Nanobody design against a Streptomyces bifunctional DNA primase/polymerase

Target, possibly a single domain of the protein: MLPDELTTRDRWVRRSAAKVPLTSAGMAASSTDPQTWSTYKNAAASTVGVGLGFVLSDEDDVVCLDLDHCLNPLTGQLAPWAAAILRDAGATYVEVSPSGDGLHIWGRASVRQGRRIRRPDGTAVEVYGTDRYIAMTGRRHGSCPSLLADLSAVVSKLTA

Starting nanobody, numbered sequentially rather than by an antibody scheme: DVQLVESGGGLVQPGGSLRLSCAASGRISDDQAMGWFRQAPGKEREFVVAIISEGNPFDAVSLEGRFTISRDNAKNTVYLQINSLRPEDTAVYYCASKYLEDVGGGGQPRLVIYWGQGTLVTVSS

A model of the two together, with the target as the first chain:
Amino acid sequence: MLPDELTTRDRWVRRSAAKVPLTSAGMAASSTDPQTWSTYKNAAASTVGVGLGFVLSDEDDVVCLDLDHCLNPLTGQLAPWAAAILRDAGATYVEVSPSGDGLHIWGRASVRQGRRIRRPDGTAVEVYGTDRYIAMTGRRHGSCPSLLADLSAVVSKLTA
Amino acid sequence: DVQLVESGGGLVQPGGSLRLSCAASGRISDDQAMGWFRQAPGKEREFVVAIISEGNPFDAVSLEGRFTISRDNAKNTVYLQINSLRPEDTAVYYCASKYLEDVGGGGQPRLVIYWGQGTLVTVSS
Repeated sequence: MLPDELTTRDRWVRRSAAKVPLTSAGMAASSTDPQTWSTYKNAAASTVGVGLGFVLSDEDDVVCLDLDHCLNPLTGQLAPWAAAILRDAGATYVEVSPSGDGLHIWGRASVRQGRRIRRPDGTAVEVYGTDRYIAMTGRRHGSCPSLLADLSAVVSKLTA
Repeated sequence: DVQLVESGGGLVQPGGSLRLSCAASGRISDDQAMGWFRQAPGKEREFVVAIISEGNPFDAVSLEGRFTISRDNAKNTVYLQINSLRPEDTAVYYCASKYLEDVGGGGQPRLVIYWGQGTLVTVSS
């Protein structure tokens, strides 16, 4: 179940297998051109591409934390660094990324520019709040709720 | 259902190499995880390595990069290259595949794992 806070916003796109954003009709879309975005209903009904994306915009405080290469796809074991971030995030919407080995943690915070934080082992956490689409899978991680929590403290900690 | 058949096991000297194969029957999508576990005598089965599609593999930290997985989607096959073999690598090696089975309704998809029969690798002088 996707959070209503996302599905009621008209900022949806389709995506190709190559992660290119597309309109529901199959034309090129852009994470910075609202004319290329659609309602959730129209994007979900489209068969263009391989899936959905949601566009982050500065019109609200919706953010996504992108944790890459942190989830073992056979054992389900979560890397300790990612488990720590998830614990700090608390009860908020989390889904498994399209690759199956990452997590997207959704919530609310003020983020002016996307940031990439590289961990000592070469992995990275990205924080996005605007001018980017995020692939949506609907594959909830664990028993997380379908709502967006305040992630301001988590974002502050990651970007300090 | 998916059936997994391992091959390539055998006797090898310390320092040697082996390449194991796992052929899957039935349809396996590129986004299904595949990988390897092993079970040494008297020990529990342990994770070795996994891969999804052409993404970066997940390795067991204790194996020090000596195990490399690759995947041939056209042949529905994964391979495990084992280098610099040590006596402690002696084990039965099992192929595994995992996918989400849709259970219908509003519930979460059910996770299903398939196992091969195993192939024995013996490292001895």

Nothing here was measured: all structures and effects on binding are computed predictions.

1. In the binder's CDR2, N56 rests against target H69, and F58 against target H69, L71, N72, P73 and D101. Are N56D and F58N bad news for binding? Prediction: Yes, binding suffers. The candidate cannot be placed reliably on the target and is dropped. Losing a broad aromatic surface may be responsible, though the added negative charge could also matter.

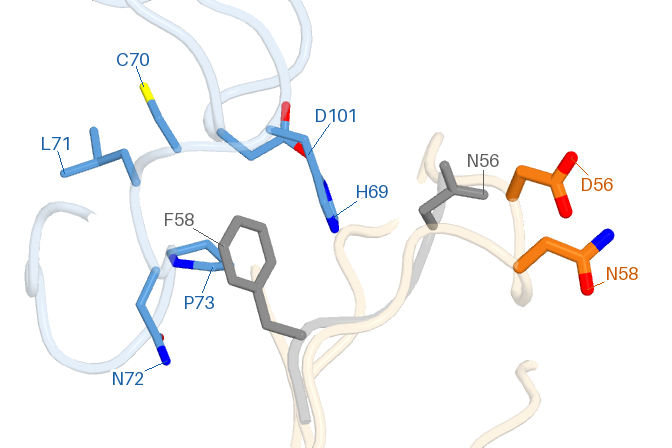
N56D and F58N laid onto the earlier pose near target H69, P73 and D101, with old side chains gray, new ones orange and target residues blue. The close-ups each come from a single predicted structure, whose polar contacts are dashed; the text follows the consensus of the predictions, so the two can differ.

2. Binder I52, also in CDR2, touches target P73 and G100, while F58 lies along the H69–P73 loop. Is binding better after I52L and F58L, or not? Prediction: It is far worse. No convincing bound arrangement emerges, and the parent sequence stays. Leucine is hydrophobic like the residues it replaces, so shape probably matters here.

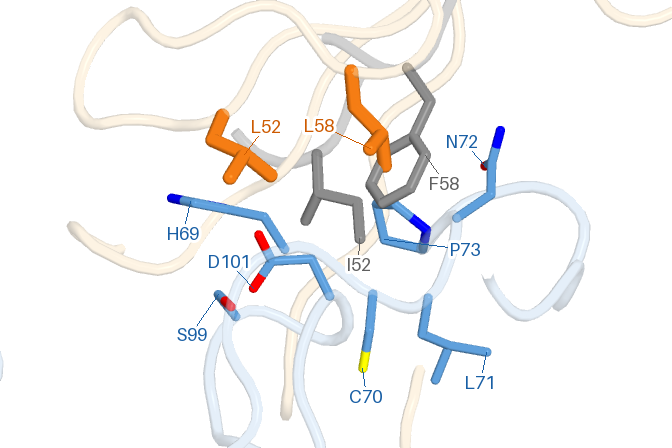
I52L and F58L near target H69, P73 and D101.

3. In the binder's CDR3, L100 leans on target R139, and D102 makes no lasting contact. What do L100Y and D102Y mean for target engagement? Prediction: Probably much stronger engagement. Y100 keeps the contact, and Y102 hydrogen-bonds to target R139 and the backbone of target T137. Binder D31 also gains a salt bridge to R139. Tyrosine offers a flat face and a hydroxyl, both plausible partners for arginine. This pair becomes part of the parent sequence.

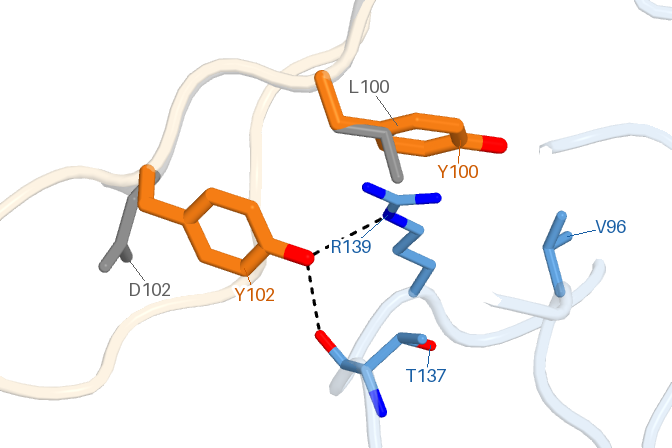
L100Y and D102Y near target V96, T137 and R139, with the old binder laid onto the new pose.

4. Binder D31 in CDR1 now pairs with target R139, while binder A96, at the base of CDR3, only grazes target L74. True or false: D31Q and A96P strengthen binding? Prediction: False; binding gets much weaker. Neither new residue holds a contact. Binder A50 and I52 leave target P73, and binder Y100 leaves target R139. Neutral glutamine cannot form the salt bridge, and proline may distort the backbone, so either could sink this candidate.

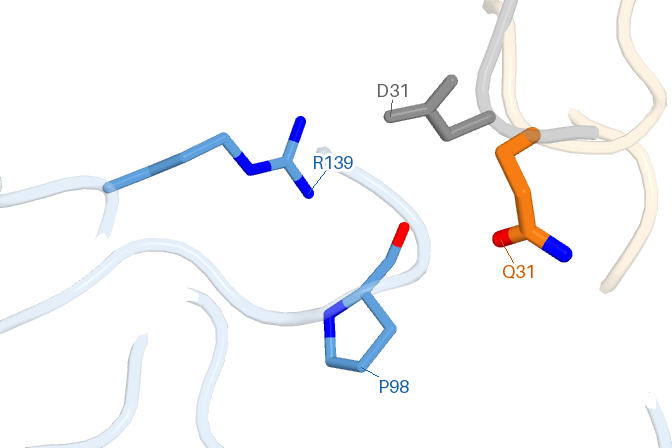
D31Q near target P98 and R139.

5. Binder M34 in CDR1 brushes target L74, and binder Y102 hydrogen-bonds to target T137 and R139. True or false: a candidate with M34R and Y102S would outperform the parent sequence? Prediction: False, it would bind far more weakly, so it is discarded. R34 still only brushes L74, while S102 loses hold of the target. Binder I52 also parts from target D101, and binder P109 from target G138. Serine is probably too short to replace tyrosine, and arginine may disturb a position that usually faces the nanobody core.

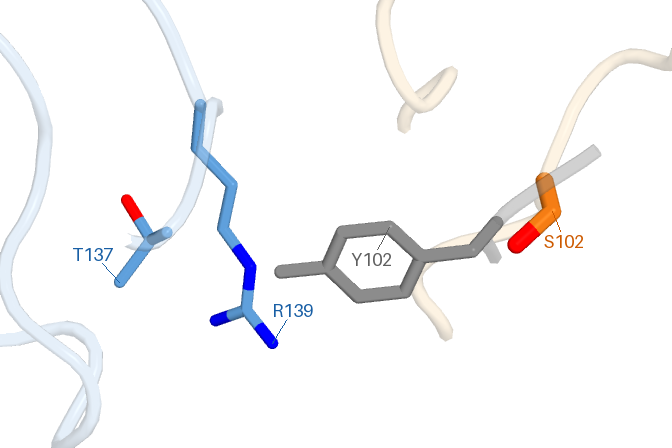
Y102S near target T137 and R139.

6. In CDR3, binder Q108 hydrogen-bonds to the backbone of target R140, and binder P109 sits against target G138 and R139. Do Q108T and P109Y spell trouble for binding? Prediction: Yes, binding declines, and the parent sequence stands. T108 makes no stable contact, Y109 keeps only R139, and binder Y102 loses its hydrogen bonds to the target. Shortening glutamine or removing a rigid proline may rearrange the loop.

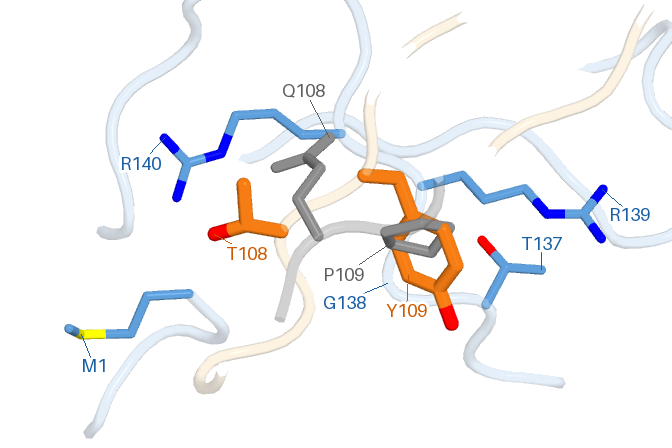
Q108T and P109Y near target G138, R139 and R140.

7. With the CDR3 tyrosines in place, binder I52 touches target P73, S99 and D101, and binder F58 retains its original partners. Do I52L and F58L improve binding in this setting, or not? Prediction: They do not; it is worse, and they are again left behind. L52 preserves the isoleucine's contacts, but L58 reaches only target N72. Binder A50 loses target P73, and binder Y102 loses its hydrogen bond to target R139. The shrunken footprint points toward the missing ring at 58.

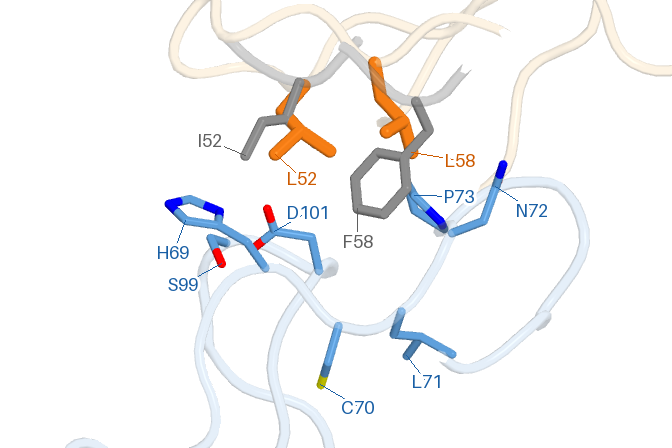
I52L and F58L near target N72, P73, S99 and D101.

8. Binder Y100 lies against target R139. What consequence would Y100F have for engagement? Prediction: Probably weaker engagement, so tyrosine stays. F100 still meets R139, and the contacts do not explain the decline. Since only the hydroxyl is removed, it appears to contribute something beyond the ring.

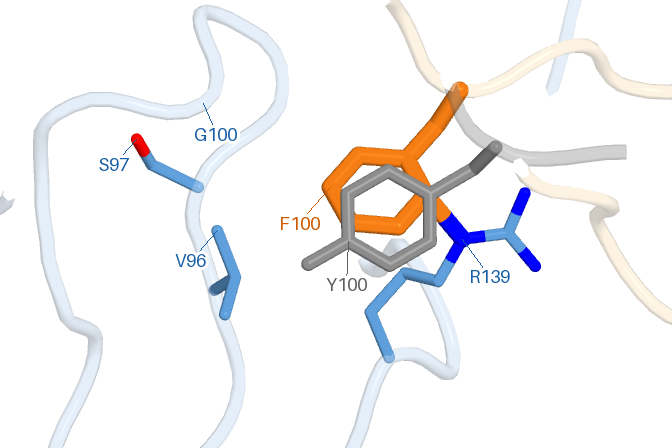
Y100F near target V96 and R139.

9. Binder A33 in CDR1 touches target P73, and binder Y100 touches target R139. True or false: A33V and Y100K tighten binding? Prediction: False; binding weakens sharply. The candidate finds no dependable docking position and is set aside. Valine may crowd P73, and lysine would bring positive charge next to R139, but these effects cannot be separated.

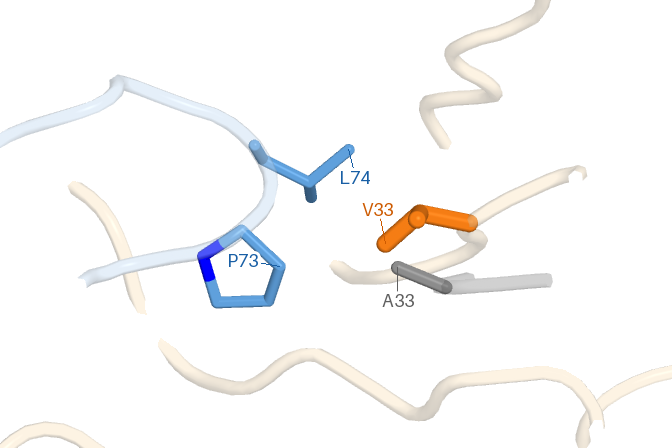
A33V near target P73 and L74.

10. Binder N56 now just skims target H69, while binder F58 covers target H69, L71, N72, P73 and D101. True or false: N56H with F58Y would beat the parent sequence? Prediction: True, it would bind better, and both substitutions are kept. H56 settles against H69. Y58 gives up H69, retains the other contacts and hydrogen-bonds to D101, presumably through its hydroxyl. Binder Y100 also gains target V96. The two rings seem to share the surface well, though neither earns the credit alone.

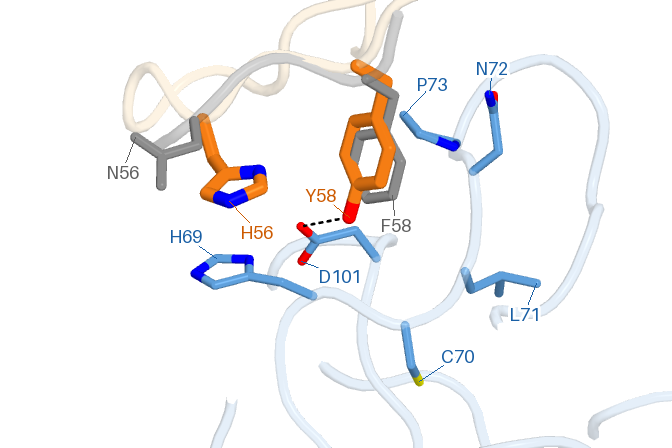
N56H and F58Y near target H69, P73 and D101.

11. Binder S53 in CDR2 has no consistent contact with the target. Is S53K bad news for binding? Prediction: No, good news: binding rises, and K53 joins the parent sequence. The lysine makes no lasting contact either, but neighboring binder E54 gains a salt bridge to target K19. The benefit is probably indirect, perhaps through a shift in the loop.

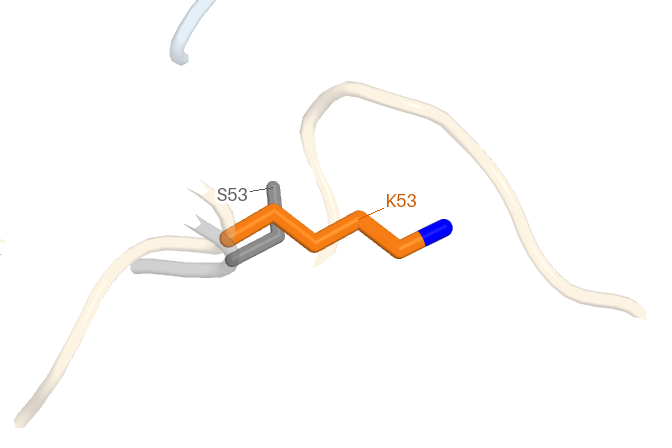
S53K, with no target residue close enough to be drawn.

12. Binder K98 in CDR3 lies against target L74 and hydrogen-bonds to its backbone. Is binding better after K98L, or not? Prediction: It is much worse. The modelled placement becomes uncertain, and lysine is retained. Leucine could supply hydrophobic contact, but its side chain cannot donate a hydrogen bond, which suggests that lysine's long reach and polar tip matter.

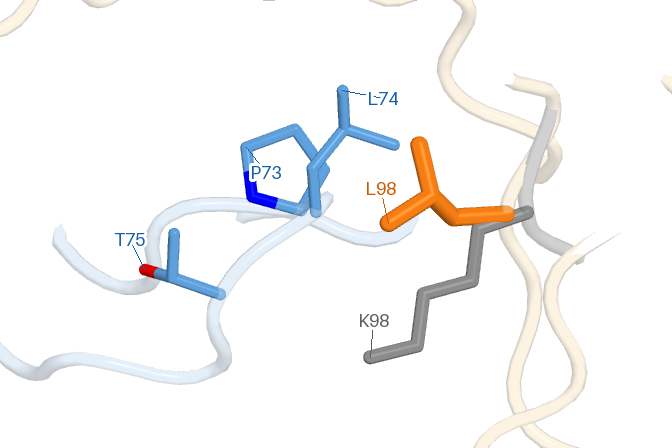
K98L laid onto the earlier pose near target P73, L74 and T75.

13. Binder Y58 spans target L71, N72, P73 and D101, hydrogen-bonding to the last. How would Y58L affect engagement? Prediction: Probably weaker engagement, leaving the parent sequence unchanged. L58 touches only N72, as in candidate 7. This lone substitution supports the inference that the site needs a broad ring, possibly helped by a hydroxyl.

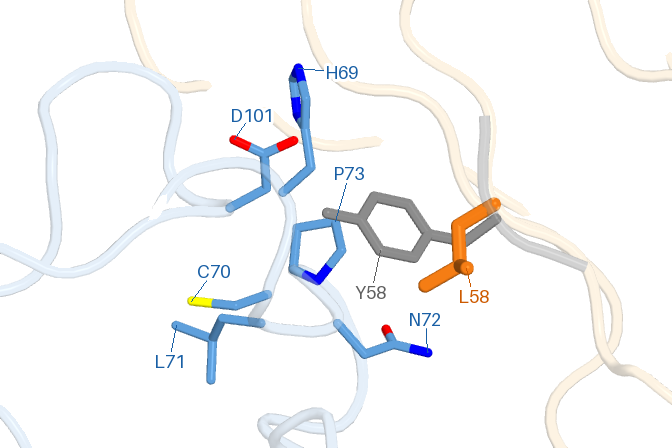
Y58L near target L71, N72, P73 and D101.

14. Binder D30 in CDR1 forms a salt bridge with target R139, and binder A50 in CDR2 nestles against target P73 and L74. True or false: D30L and A50F strengthen binding? Prediction: False; binding drops steeply. No trustworthy complex results, and neither substitution is kept. Leucine removes the charge pairing, while phenylalanine may be too large for the alanine's space.

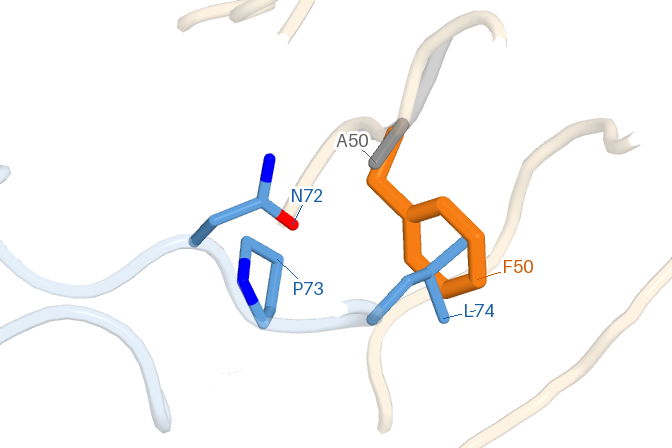
A50F laid onto the earlier pose near target N72, P73 and L74.

15. Binder D30 pairs with target R139, and binder I52 contacts target P73 and D101. True or false: D30L with I52K would outperform the parent sequence? Prediction: False, it would fall far short and is not adopted. K52 touches target S99 and forms a salt bridge to D101, but leaves P73, while L30 makes no lasting contact. Binder D31 stops resting on target R139, binder A50 loses P73, and binder E54 loses target K19. The new charge pair apparently cannot offset these losses.

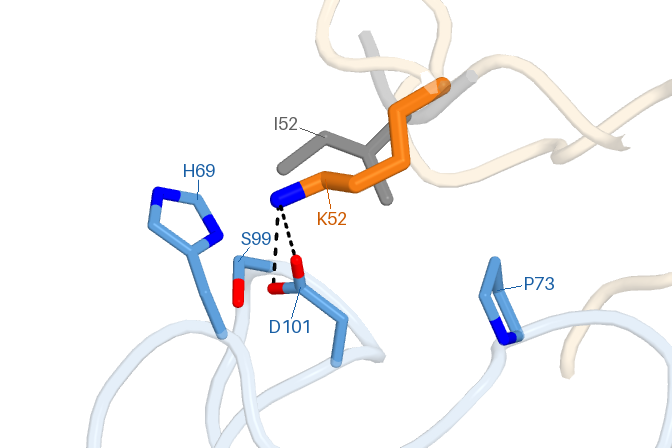
I52K near target P73, S99 and D101.

The best design is candidate 11, carrying S53K, N56H, F58Y, L100Y and D102Y. It is predicted to bind far better than the start, with a confidently modelled interface.

Final sequence: DVQLVESGGGLVQPGGSLRLSCAASGRISDDQAMGWFRQAPGKEREFVVAIIKEGHPYDAVSLEGRFTISRDNAKNTVYLQINSLRPEDTAVYYCASKYYEYVGGGGQPRLVIYWGQGTLVTVSS

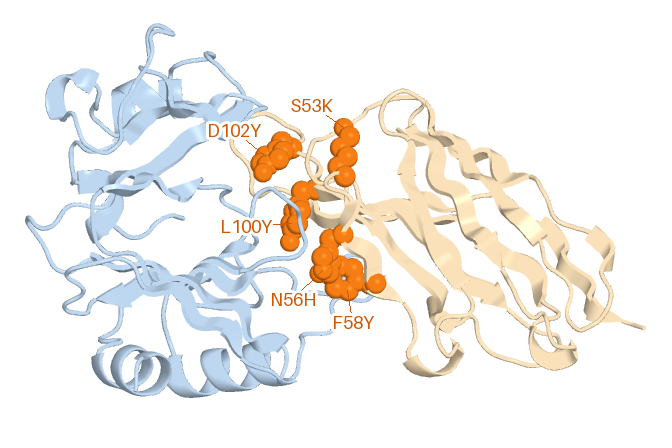
The final complex, with the target pale blue, the binder pale orange and side chains that differ from the start as orange spheres.

What does this target want from a binder? Along the target's H69–T75 loop, the predictions favor a close, largely hydrophobic fit. Small binder residues A33 and A50, together with I52, meet target P73, while framework F37 and F47 cover target L74. Binder K98 supplies a hydrogen bond to the L74 backbone. Rings suit binder positions 56 and 58, with histidine against target H69 and tyrosine reaching target D101.

Around target R139, the predictions favor acidic binder residues at 30 and 31, tyrosines at 100 and 102, and the original Q108 and P109. Binder K53 appears to help indirectly, accompanying the salt bridge between binder E54 and target K19.

The clearest substitutions to avoid are leucine at binder 58 or 98 and phenylalanine at 100, each predicted to weaken binding alone. Enlarging binder 33 or 50, replacing 52, neutralizing 30 or 31, and shortening 102 also look unfavorable, although that evidence comes only from paired substitutions.